Interviewer: How does an antibody grip a surface where acidic side chains, which prefer water, lie among aromatic rings and exposed backbone? That is the problem at this site on Immunity protein 8, from Bacillales.

The target sequence is: MLVIKALTNIHEDWGESFEDFCIYYQLDVGLEGVEGASDMFSFEVISPARLNNVIEDIEIGRGYLIMKDYDQNKVEQTVKRLVEMSREEDLDDALKNLSKYFRWDMDN

The starting antibody Fv is: VH: QVQLQESGPGLVKPSETLSLTCTVSGFSIDTAIIHWVRQAPGKGLEWLGVILNSKNIRYNTPFTSRLTISVDTSKNQFSLKLSSVTAADTAVYYCARNLDSSLGHWGQGTLVTVSS VL: EIVLTQSPDFQSVTPKEKVTITCRASQSVINYLHWYQQKPDQSPKLLIKHASELVSGIPSRFSGSGSGTDFTLTINSLEAEDAATYYCQQSFSRLSTFGQGTKLEIK

The predicted pose of the binder on its target:
């Protein structure tokens, strides 16, 4: 069963207004009860104002959680729900499902 | 023009609560981000915390149990309270406006002395 | 906590010389490193933001460079009014920190 091993706020970038932010997260997931093995994903919690300034033409939108007001609890709840929705009996299938939302960062 | 002005009691007795206000003008307070920084006499700058908004406040680790930062937008004021003060809390206290992750506008500072 | 270590702590300098102050971070701060000048009995003044961006109204003799962990503030032709204490500050972490400061005095 796919579970969250860690959800880490790596860096917060706030503008002159608190309506202008981008917060960088790392998500580590793995099988429940299995230690020492996890897969790493990344995403950004981004305000509409910041998003408007960083996109140039067309963006797919993968790896963004868009919020008007930053609320860490809502981020945690949303990530938990997406991980639960991504669950499959086969781990690789579950990770593929999760990669539809978050950037799957493969270490070399 | 951007202005920030700290005000406070000047003298506080040990074990009491230090209370400061930062009155702001010349920018939109509704969405402003304000930092608090202090400087003990002859010492360097020490970051205390930031209020991003009323729901997002960050405190420097040594102060998490004693420090409260808040805003009252109706009065154009930010506030700092530091409880259980000692002589080590004697410093000039500054408020500063966040400018693109840096501290672009500073108040003139207010000296608070903790003494019997 | 990200520790910023400045070098030197103190330097006595001659006008018109080039002065270099360094700031080393205990971990990468990318370019979220800012420089401040503080004269006696004054508030700090922002000089350089994001490692190398000169703030409007600051003399062009000031410049900044570096990224990651190693940063430099340079004053290319020191003037008497540049006698002050200089601080670096990182804003990468949720908990910001300052360097211990570098005091410049005029000979």
């Amino acid at each position: 069963m796919l579970v969250i091993k860690a959800l880490t706020n790596i860096h917060e970038d706030w503008g002159e207004s608190f309506e202008d932010f981008c917060i960088y997260y790392q998500l580590d997931v793995g099988l429940e009860g299995v230690e020492g093995a996890s897969d790493m994903f990344s995403f950004e919690v981004i305000s509409p104002a910041r998003l408007n300034n960083v996109i140039e033409d067309i963006e797919i939108g993968r790896g963004y959680l868009i919020m008007k007001d930053y609320d860490q609890n809502k981020v945690e709840q949303t990530v938990k729900r997406l991980v639960e929705m991504s669950r499959e009996e086969d781990l690789d299938d579950a990770l593929k499902n999760l990669s539809k939302y978050f950037r799957w960062d493969m270490d070399n | 023009q951007v202005q920030l002005q700290e005000s406070g009691p000047g003298l506080v007795k040990p074990s009491e609560t230090l209370s400061l206000t930062c009155t702001v003008s010349g920018f939109s307070i509704d969405t402003a981000i304000i930092h608090w920084v202090r400087q003990a006499p002859g010492k360097g700058l020490e970051w205390l915390g930031v209020i991003l908004n009323s729901k997002n406040i960050r405190y420097n680790t040594p102060f998490t149990s004693r420090l409260t930062i808040s805003v009252d937008t109706s009065k154009n004021q930010f506030s700092l309270k530091l409880s259980s003060v000692t002589a080590a809390d004697t410093a000039v206290y500054y408020c500063a406006r966040n400018l693109d992750s840096s501290l672009g506008h500073w108040g003139q500072g207010t000296l608070v002395t903790v003494s019997s | 906590e990200i520790v910023l270590t400045q070098s030197p702590d103190f330097q006595s300098v001659t006008p018109k010389e080039k002065v270099t102050i360094t700031c080393r971070a205990s971990q990468s701060v990318i370019n979220y490193l800012h420089w401040y000048q503080q004269k006696p009995d004054q508030s700090p003044k922002l000089l350089i933001k994001h490692a190398s961006e000169l703030v409007s109204g600051i003399p062009s003799r000031f410049s900044g460079s570096g990224s990651g962990t190693d940063f430099t503030l340079t004053i290319n032709s020191l003037e008497a009014e540049d006698a002050a204490t200089y601080y670096c500050q990182q804003s990468f972490s949720r908990l910001s920190t300052f360097g211990q400061g570098t005091k410049l005095e005029i000979k």

Designer: Every structure and outcome here is computed rather than measured, each effect coming from a comparison of predicted interfaces. HC and LC mark the antibody's heavy and light chains, numbered sequentially rather than by an antibody scheme. Residues without either label belong to the target.

Interviewer: Suppose I claim that LC Phe92Tyr impairs recognition. True?

Designer: Not true; predicted recognition stays steady. Either ring, in CDR-L3, rests against the target's His11, and the backbone hydrogen bond to that residue persists. The added hydroxyl finds no partner, and the starting design remains the running best.

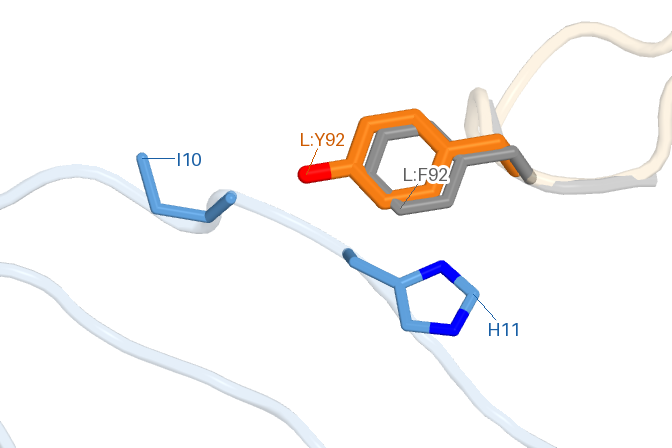
LC Phe92Tyr beside Ile10 and His11, with the old side chain gray, the new one orange and target residues blue. Each close-up shows one of several predicted models, with close polar atoms joined by dashes; a bond that most other predictions lack is treated as absent in the text.

Interviewer: True or false: HC Asn56Gln strengthens binding.

Designer: False; modelled binding is essentially unchanged. The longer CDR-H2 amide lies against Tyr70 instead of hydrogen bonding to its backbone, while HC Ser101 gains a hydrogen bond to Asp13. These changes may offset each other, and the edit is dropped.

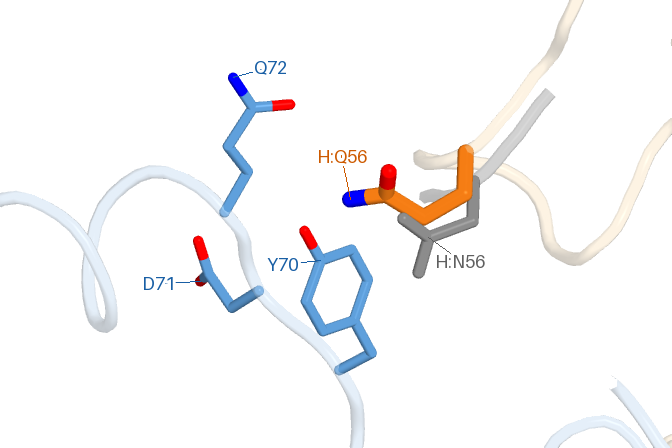
HC Asn56Gln with target Tyr70, Asp71 and Gln72.

Interviewer: What comes of combining HC Thr31Asp, HC Leu52Thr and LC Phe92Ile?

Designer: A large predicted reduction in binding. The original residues touch Ser17 through Glu19, Trp14 and His11, respectively. The variant cannot be placed reliably, so its contacts are unknown. An acid near Glu19 could be unfavorable, but no single edit can be blamed.

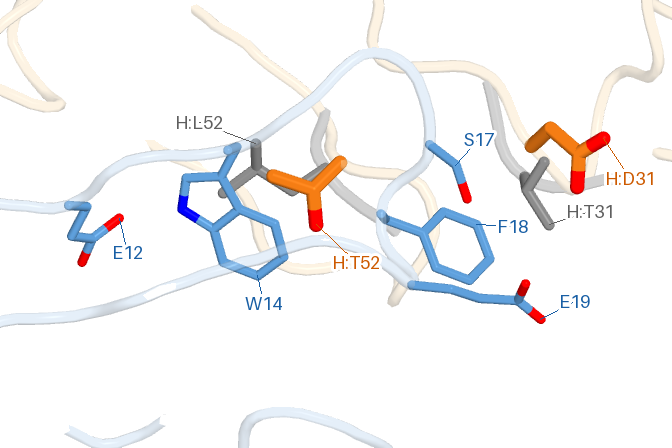
HC Thr31Asp and HC Leu52Thr laid onto the earlier pose, near target Trp14, Phe18 and Glu19.

Interviewer: Should I prioritize a variant with HC Ser101Tyr, LC Phe92His and LC Arg94Gln?

Designer: No; expected binding falls sharply. In the running best, these positions supply a hydrogen bond to the Trp14 backbone, contact with His11 and a salt bridge to Glu12. Neutral glutamine cannot keep that bridge, but without a trustworthy pose the cause stays open.

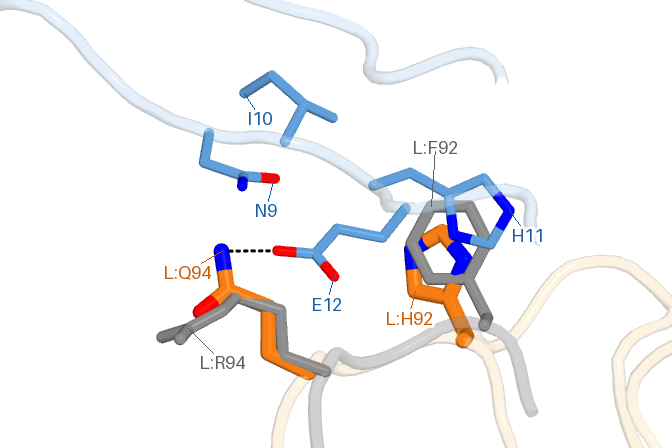
LC Arg94Gln and LC Phe92His with target Asn9 through Glu12.

Interviewer: Is HC Ser101Met likely to harm binding?

Designer: No, it is predicted to help, and this variant becomes the running best. In CDR-H3, serine's hydrogen bond to the Trp14 backbone gives way to methionine lying against Asp13 and Trp14. The flexible, nonpolar chain probably buries enough surface to outweigh both that loss and a new close approach between two acids, HC Asp100 and the target's Glu16.

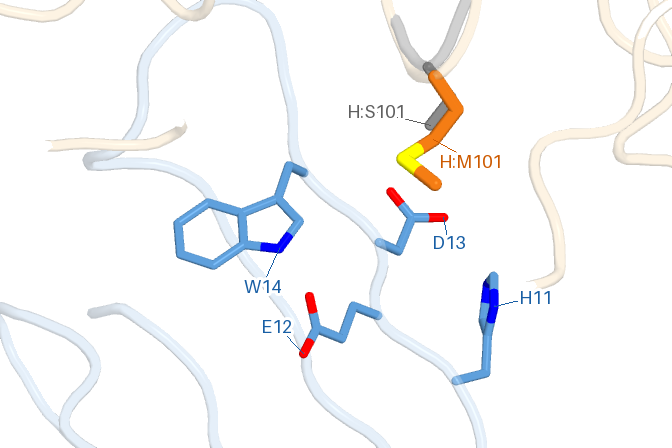
HC Ser101Met with target His11 through Trp14.

Interviewer: HC Asn98His with LC Arg94His would impair recognition. True?

Designer: Not true; computed recognition improves, and both edits carry forward. HC His98 keeps asparagine's hydrogen bond to the Gly15 backbone, adds one to the Trp14 backbone and nestles against that residue. LC His94 gives up the Glu12 salt bridge but still touches Asn9 and Glu12, and bonds to the Asn9 backbone. HC Asp100 also trades its repulsion with Glu16 for a hydrogen bond to that residue's backbone. Better backbone pairing may explain the gain, though neither edit is isolated.

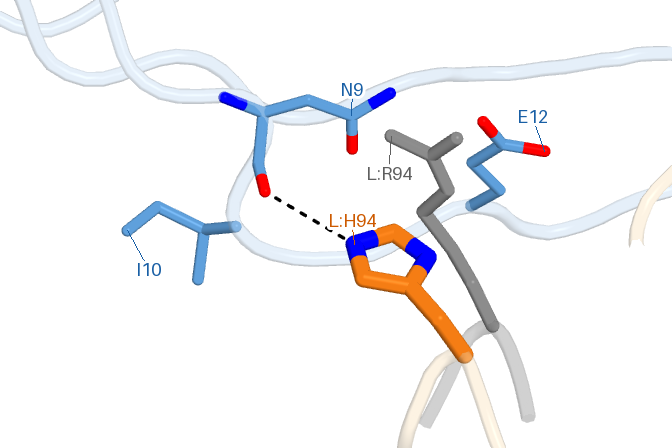
LC Arg94His with target Asn9, Ile10 and Glu12.

Interviewer: True or false: HC Ile33Asn plus HC Arg58Leu strengthens binding.

Designer: False; predicted binding gets far weaker, and no dependable pose emerges. HC Ile33, in CDR-H1, sits against Trp14, Ser17 and Phe18, while HC Arg58, in CDR-H2, pairs with Glu12. Making a greasy contact polar while removing a salt bridge plausibly costs on both fronts.

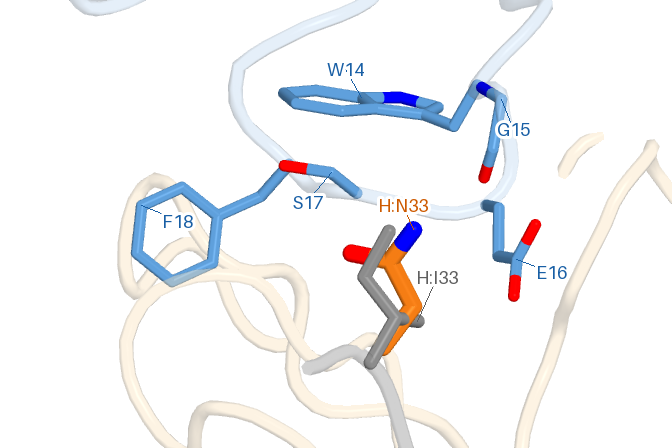
HC Ile33Asn laid onto the earlier pose, beside target Trp14 through Phe18.

Interviewer: What is the binding outcome of HC Asp30Asn with LC His94Asn?

Designer: No meaningful shift is predicted, so neither is kept. HC position 30 only grazes Phe18 either way. LC Asn94 still meets Glu12 but loses the packing and hydrogen bond with Asn9, which suggests those contacts are dispensable here.

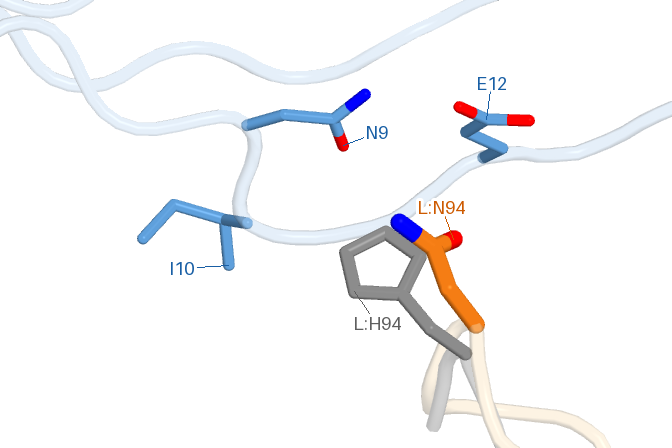
LC His94Asn with target Asn9, Ile10 and Glu12.

Interviewer: Should I prioritize HC Arg58His, HC His98Asn and HC Leu99Tyr together?

Designer: No; modelled binding drops steeply. HC His58 replaces the Glu12 salt bridge with a hydrogen bond and packing. HC Asn98 scarcely reaches Trp14 and Gly15, where histidine bonds to the backbone, and HC Tyr99 touches Glu16 as leucine does. Hydrogen bonds to the Glu16 and Asn9 backbones also disappear, so the cost may be spread across the polar network.

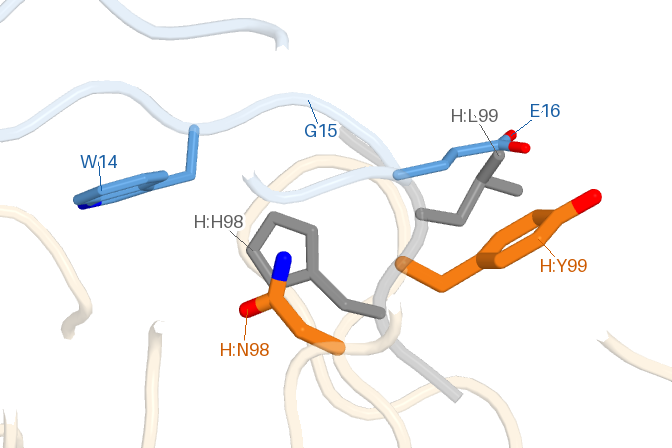
HC His98Asn and HC Leu99Tyr with target Trp14, Gly15 and Glu16.

Interviewer: Is HC Leu52Trp likely to be harmful?

Designer: Yes, the prediction is weaker binding. In CDR-H2, leucine touches Trp14, and tryptophan reaches Phe18 as well. However, HC Asn56 and HC Asp100 lose their hydrogen bonds to the target backbone, and HC Arg97 loses packing against Glu16. The bulky ring may nudge the interface out of register.

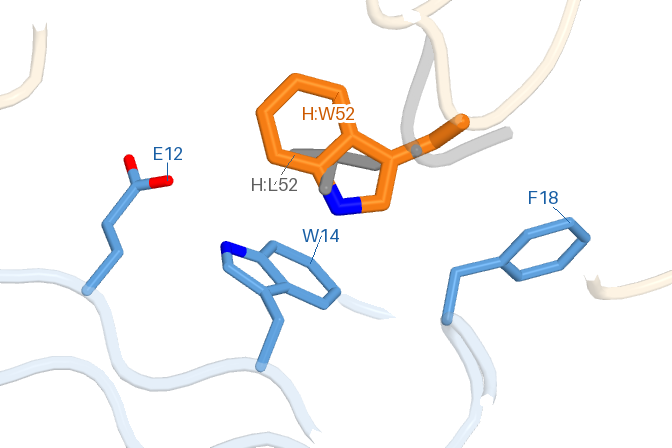
HC Leu52Trp with target Glu12, Trp14 and Phe18.

Interviewer: HC Leu52His would impair recognition. True?

Designer: Not true; predicted recognition holds level. This smaller ring keeps contact with Trp14 and adds a hydrogen bond to it, with minor packing changes elsewhere. That bond may merely repay the cost of stripping water from histidine. The running best keeps leucine.

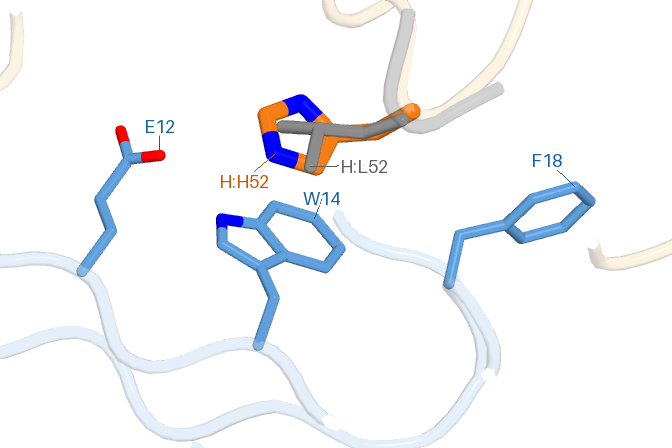
HC Leu52His with target Glu12, Trp14 and Phe18.

Interviewer: True or false: LC Phe92Asn strengthens binding.

Designer: False; computed binding weakens. The backbone hydrogen bond to His11 survives, but the ring's packing is exchanged for another hydrogen bond. Covering His11 seems worth more than offering it a small polar partner.

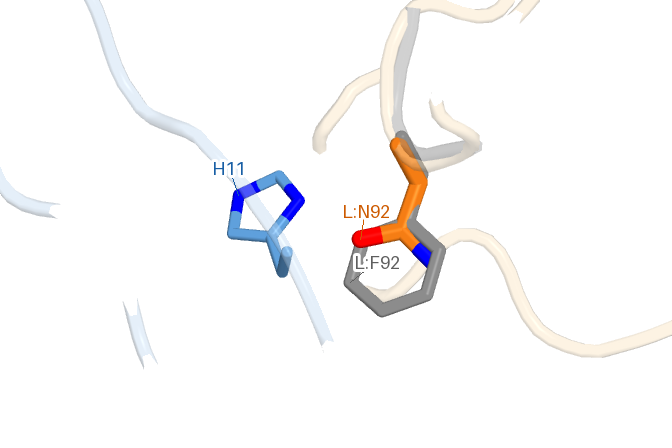
LC Phe92Asn with target His11.

Interviewer: What does HC Ile33His do to binding?

Designer: It brings a predicted reduction. Histidine still meets Trp14 and Phe18 and gains hydrogen bonds to the Gly15 and Ser17 backbones. Yet it no longer packs against Ser17, HC Thr31 loses packing with Phe18 and Glu19, and HC Arg97 with Glu16. Isoleucine's nonpolar shape probably lets this target loop settle more snugly.

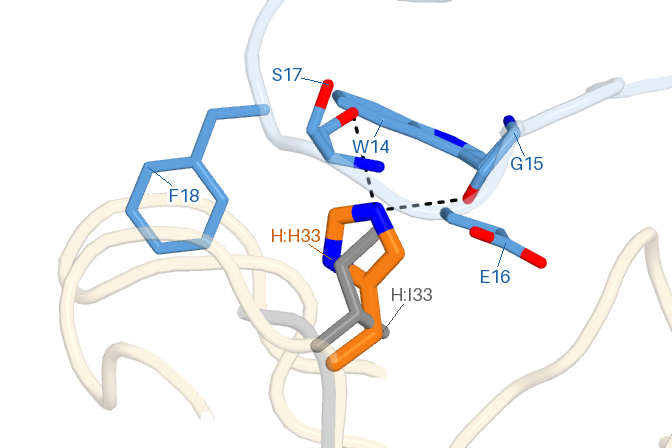
HC Ile33His with target Trp14 through Phe18.

Interviewer: Does LC Phe92Leu deserve priority?

Designer: Not particularly; expected binding is unchanged, and phenylalanine stays. Leucine still covers His11, although hydrogen bonds to that residue from this position's backbone and from LC Tyr32 are lost. Alongside tyrosine and asparagine, this suggests that packing matters here and aromaticity is optional.

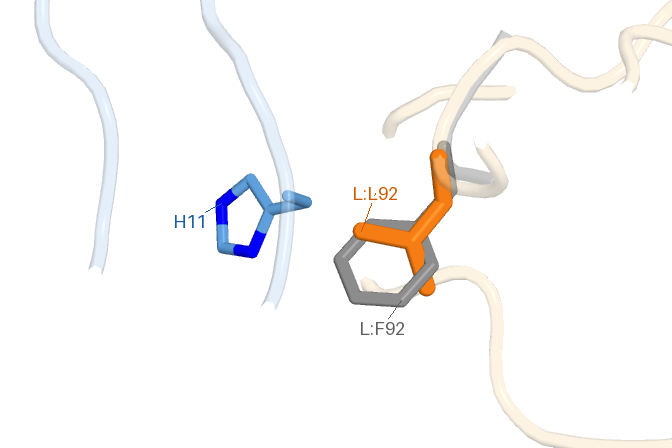
LC Phe92Leu with target His11.

Interviewer: Are HC Thr31Trp, HC Asp100Thr and HC Met101Asp together likely to be harmful?

Designer: Yes, predicted binding is much worse. HC Trp31 keeps the backbone pairing with Phe18 but shifts its packing from Glu19 toward Glu16 and Ser17. HC Thr100 loses the bond to the Glu16 backbone, and LC His94 its bond to Asn9. HC Asp101 replaces methionine's packing with a negative charge beside Asp13. Repulsion is a plausible contributor, though its share is unknown.

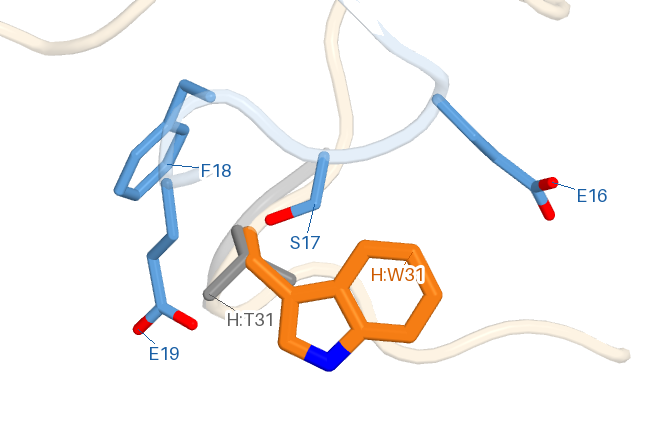
HC Thr31Trp with target Glu16 through Glu19.

Interviewer: HC Asp30Asn, HC Leu52Ile and LC Ser93Gly together would impair recognition. True?

Designer: Not true; modelled recognition improves, giving a new running best. HC Ile52 touches Phe18 as well as Trp14, without tryptophan's bulk. HC position 30 still only brushes Phe18, LC position 93 has no lasting target contact before or after, and LC His94 loses packing against Glu12. Isoleucine's branching or glycine's flexibility might help, but the contacts cannot apportion the credit.

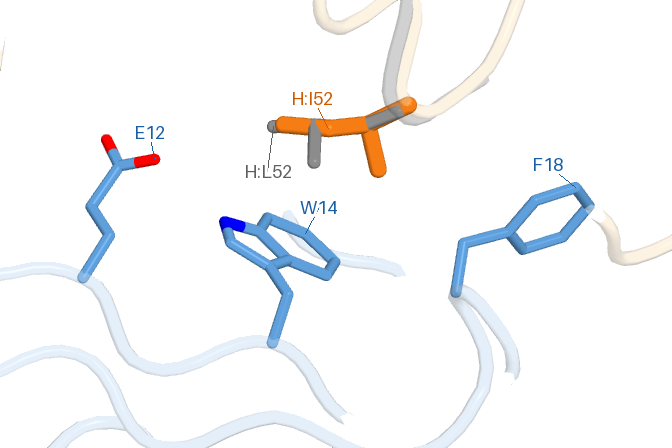
HC Leu52Ile with target Glu12, Trp14 and Phe18.

Interviewer: Which design is best overall?

Designer: That variant, carrying HC Asp30Asn, HC Leu52Ile, HC Asn98His, HC Ser101Met, LC Ser93Gly and LC Arg94His. It is predicted to bind far better than the start, with a confidently modelled interface.

Its sequence is: VH: QVQLQESGPGLVKPSETLSLTCTVSGFSINTAIIHWVRQAPGKGLEWLGVIINSKNIRYNTPFTSRLTISVDTSKNQFSLKLSSVTAADTAVYYCARHLDMSLGHWGQGTLVTVSS VL: EIVLTQSPDFQSVTPKEKVTITCRASQSVINYLHWYQQKPDQSPKLLIKHASELVSGIPSRFSGSGSGTDFTLTINSLEAEDAATYYCQQSFGHLSTFGQGTKLEIK

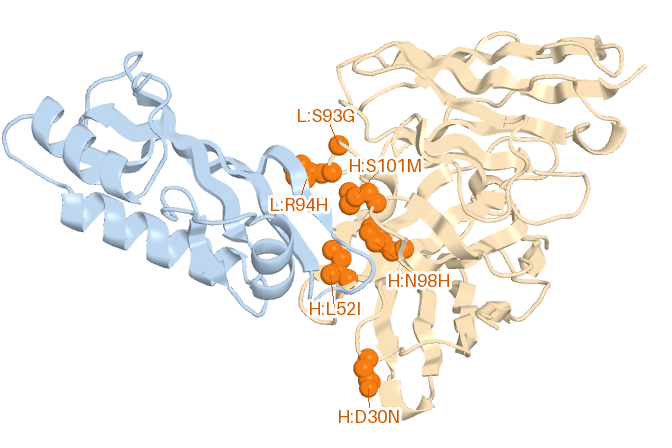
The final complex, with the target pale blue, the binder pale orange and side chains that differ from the start as orange spheres.

Interviewer: So what does this target want from a binder?

Designer: The predictions favor medium-sized nonpolar side chains around Trp14 and Phe18: HC Ile33 and HC Ile52 against both, and HC Met101 along Glu12 through Trp14. At His11, they favor a ring or leucine at LC position 92, alongside LC Tyr32.

Around that core, the favored design pairs HC Arg58 with Glu12 and HC Arg97 with Glu16, and holds the target's backbone through HC Thr31, HC His98 and HC Asp100, although none of these is tested alone. HC position 56 and LC position 94 appear more tolerant.

The predictions argue against tryptophan's bulk at HC position 52 and against trading packing for hydrogen bonds at HC position 33 or LC position 92. More tentatively, they argue against new acids beside Asp13 or Glu19.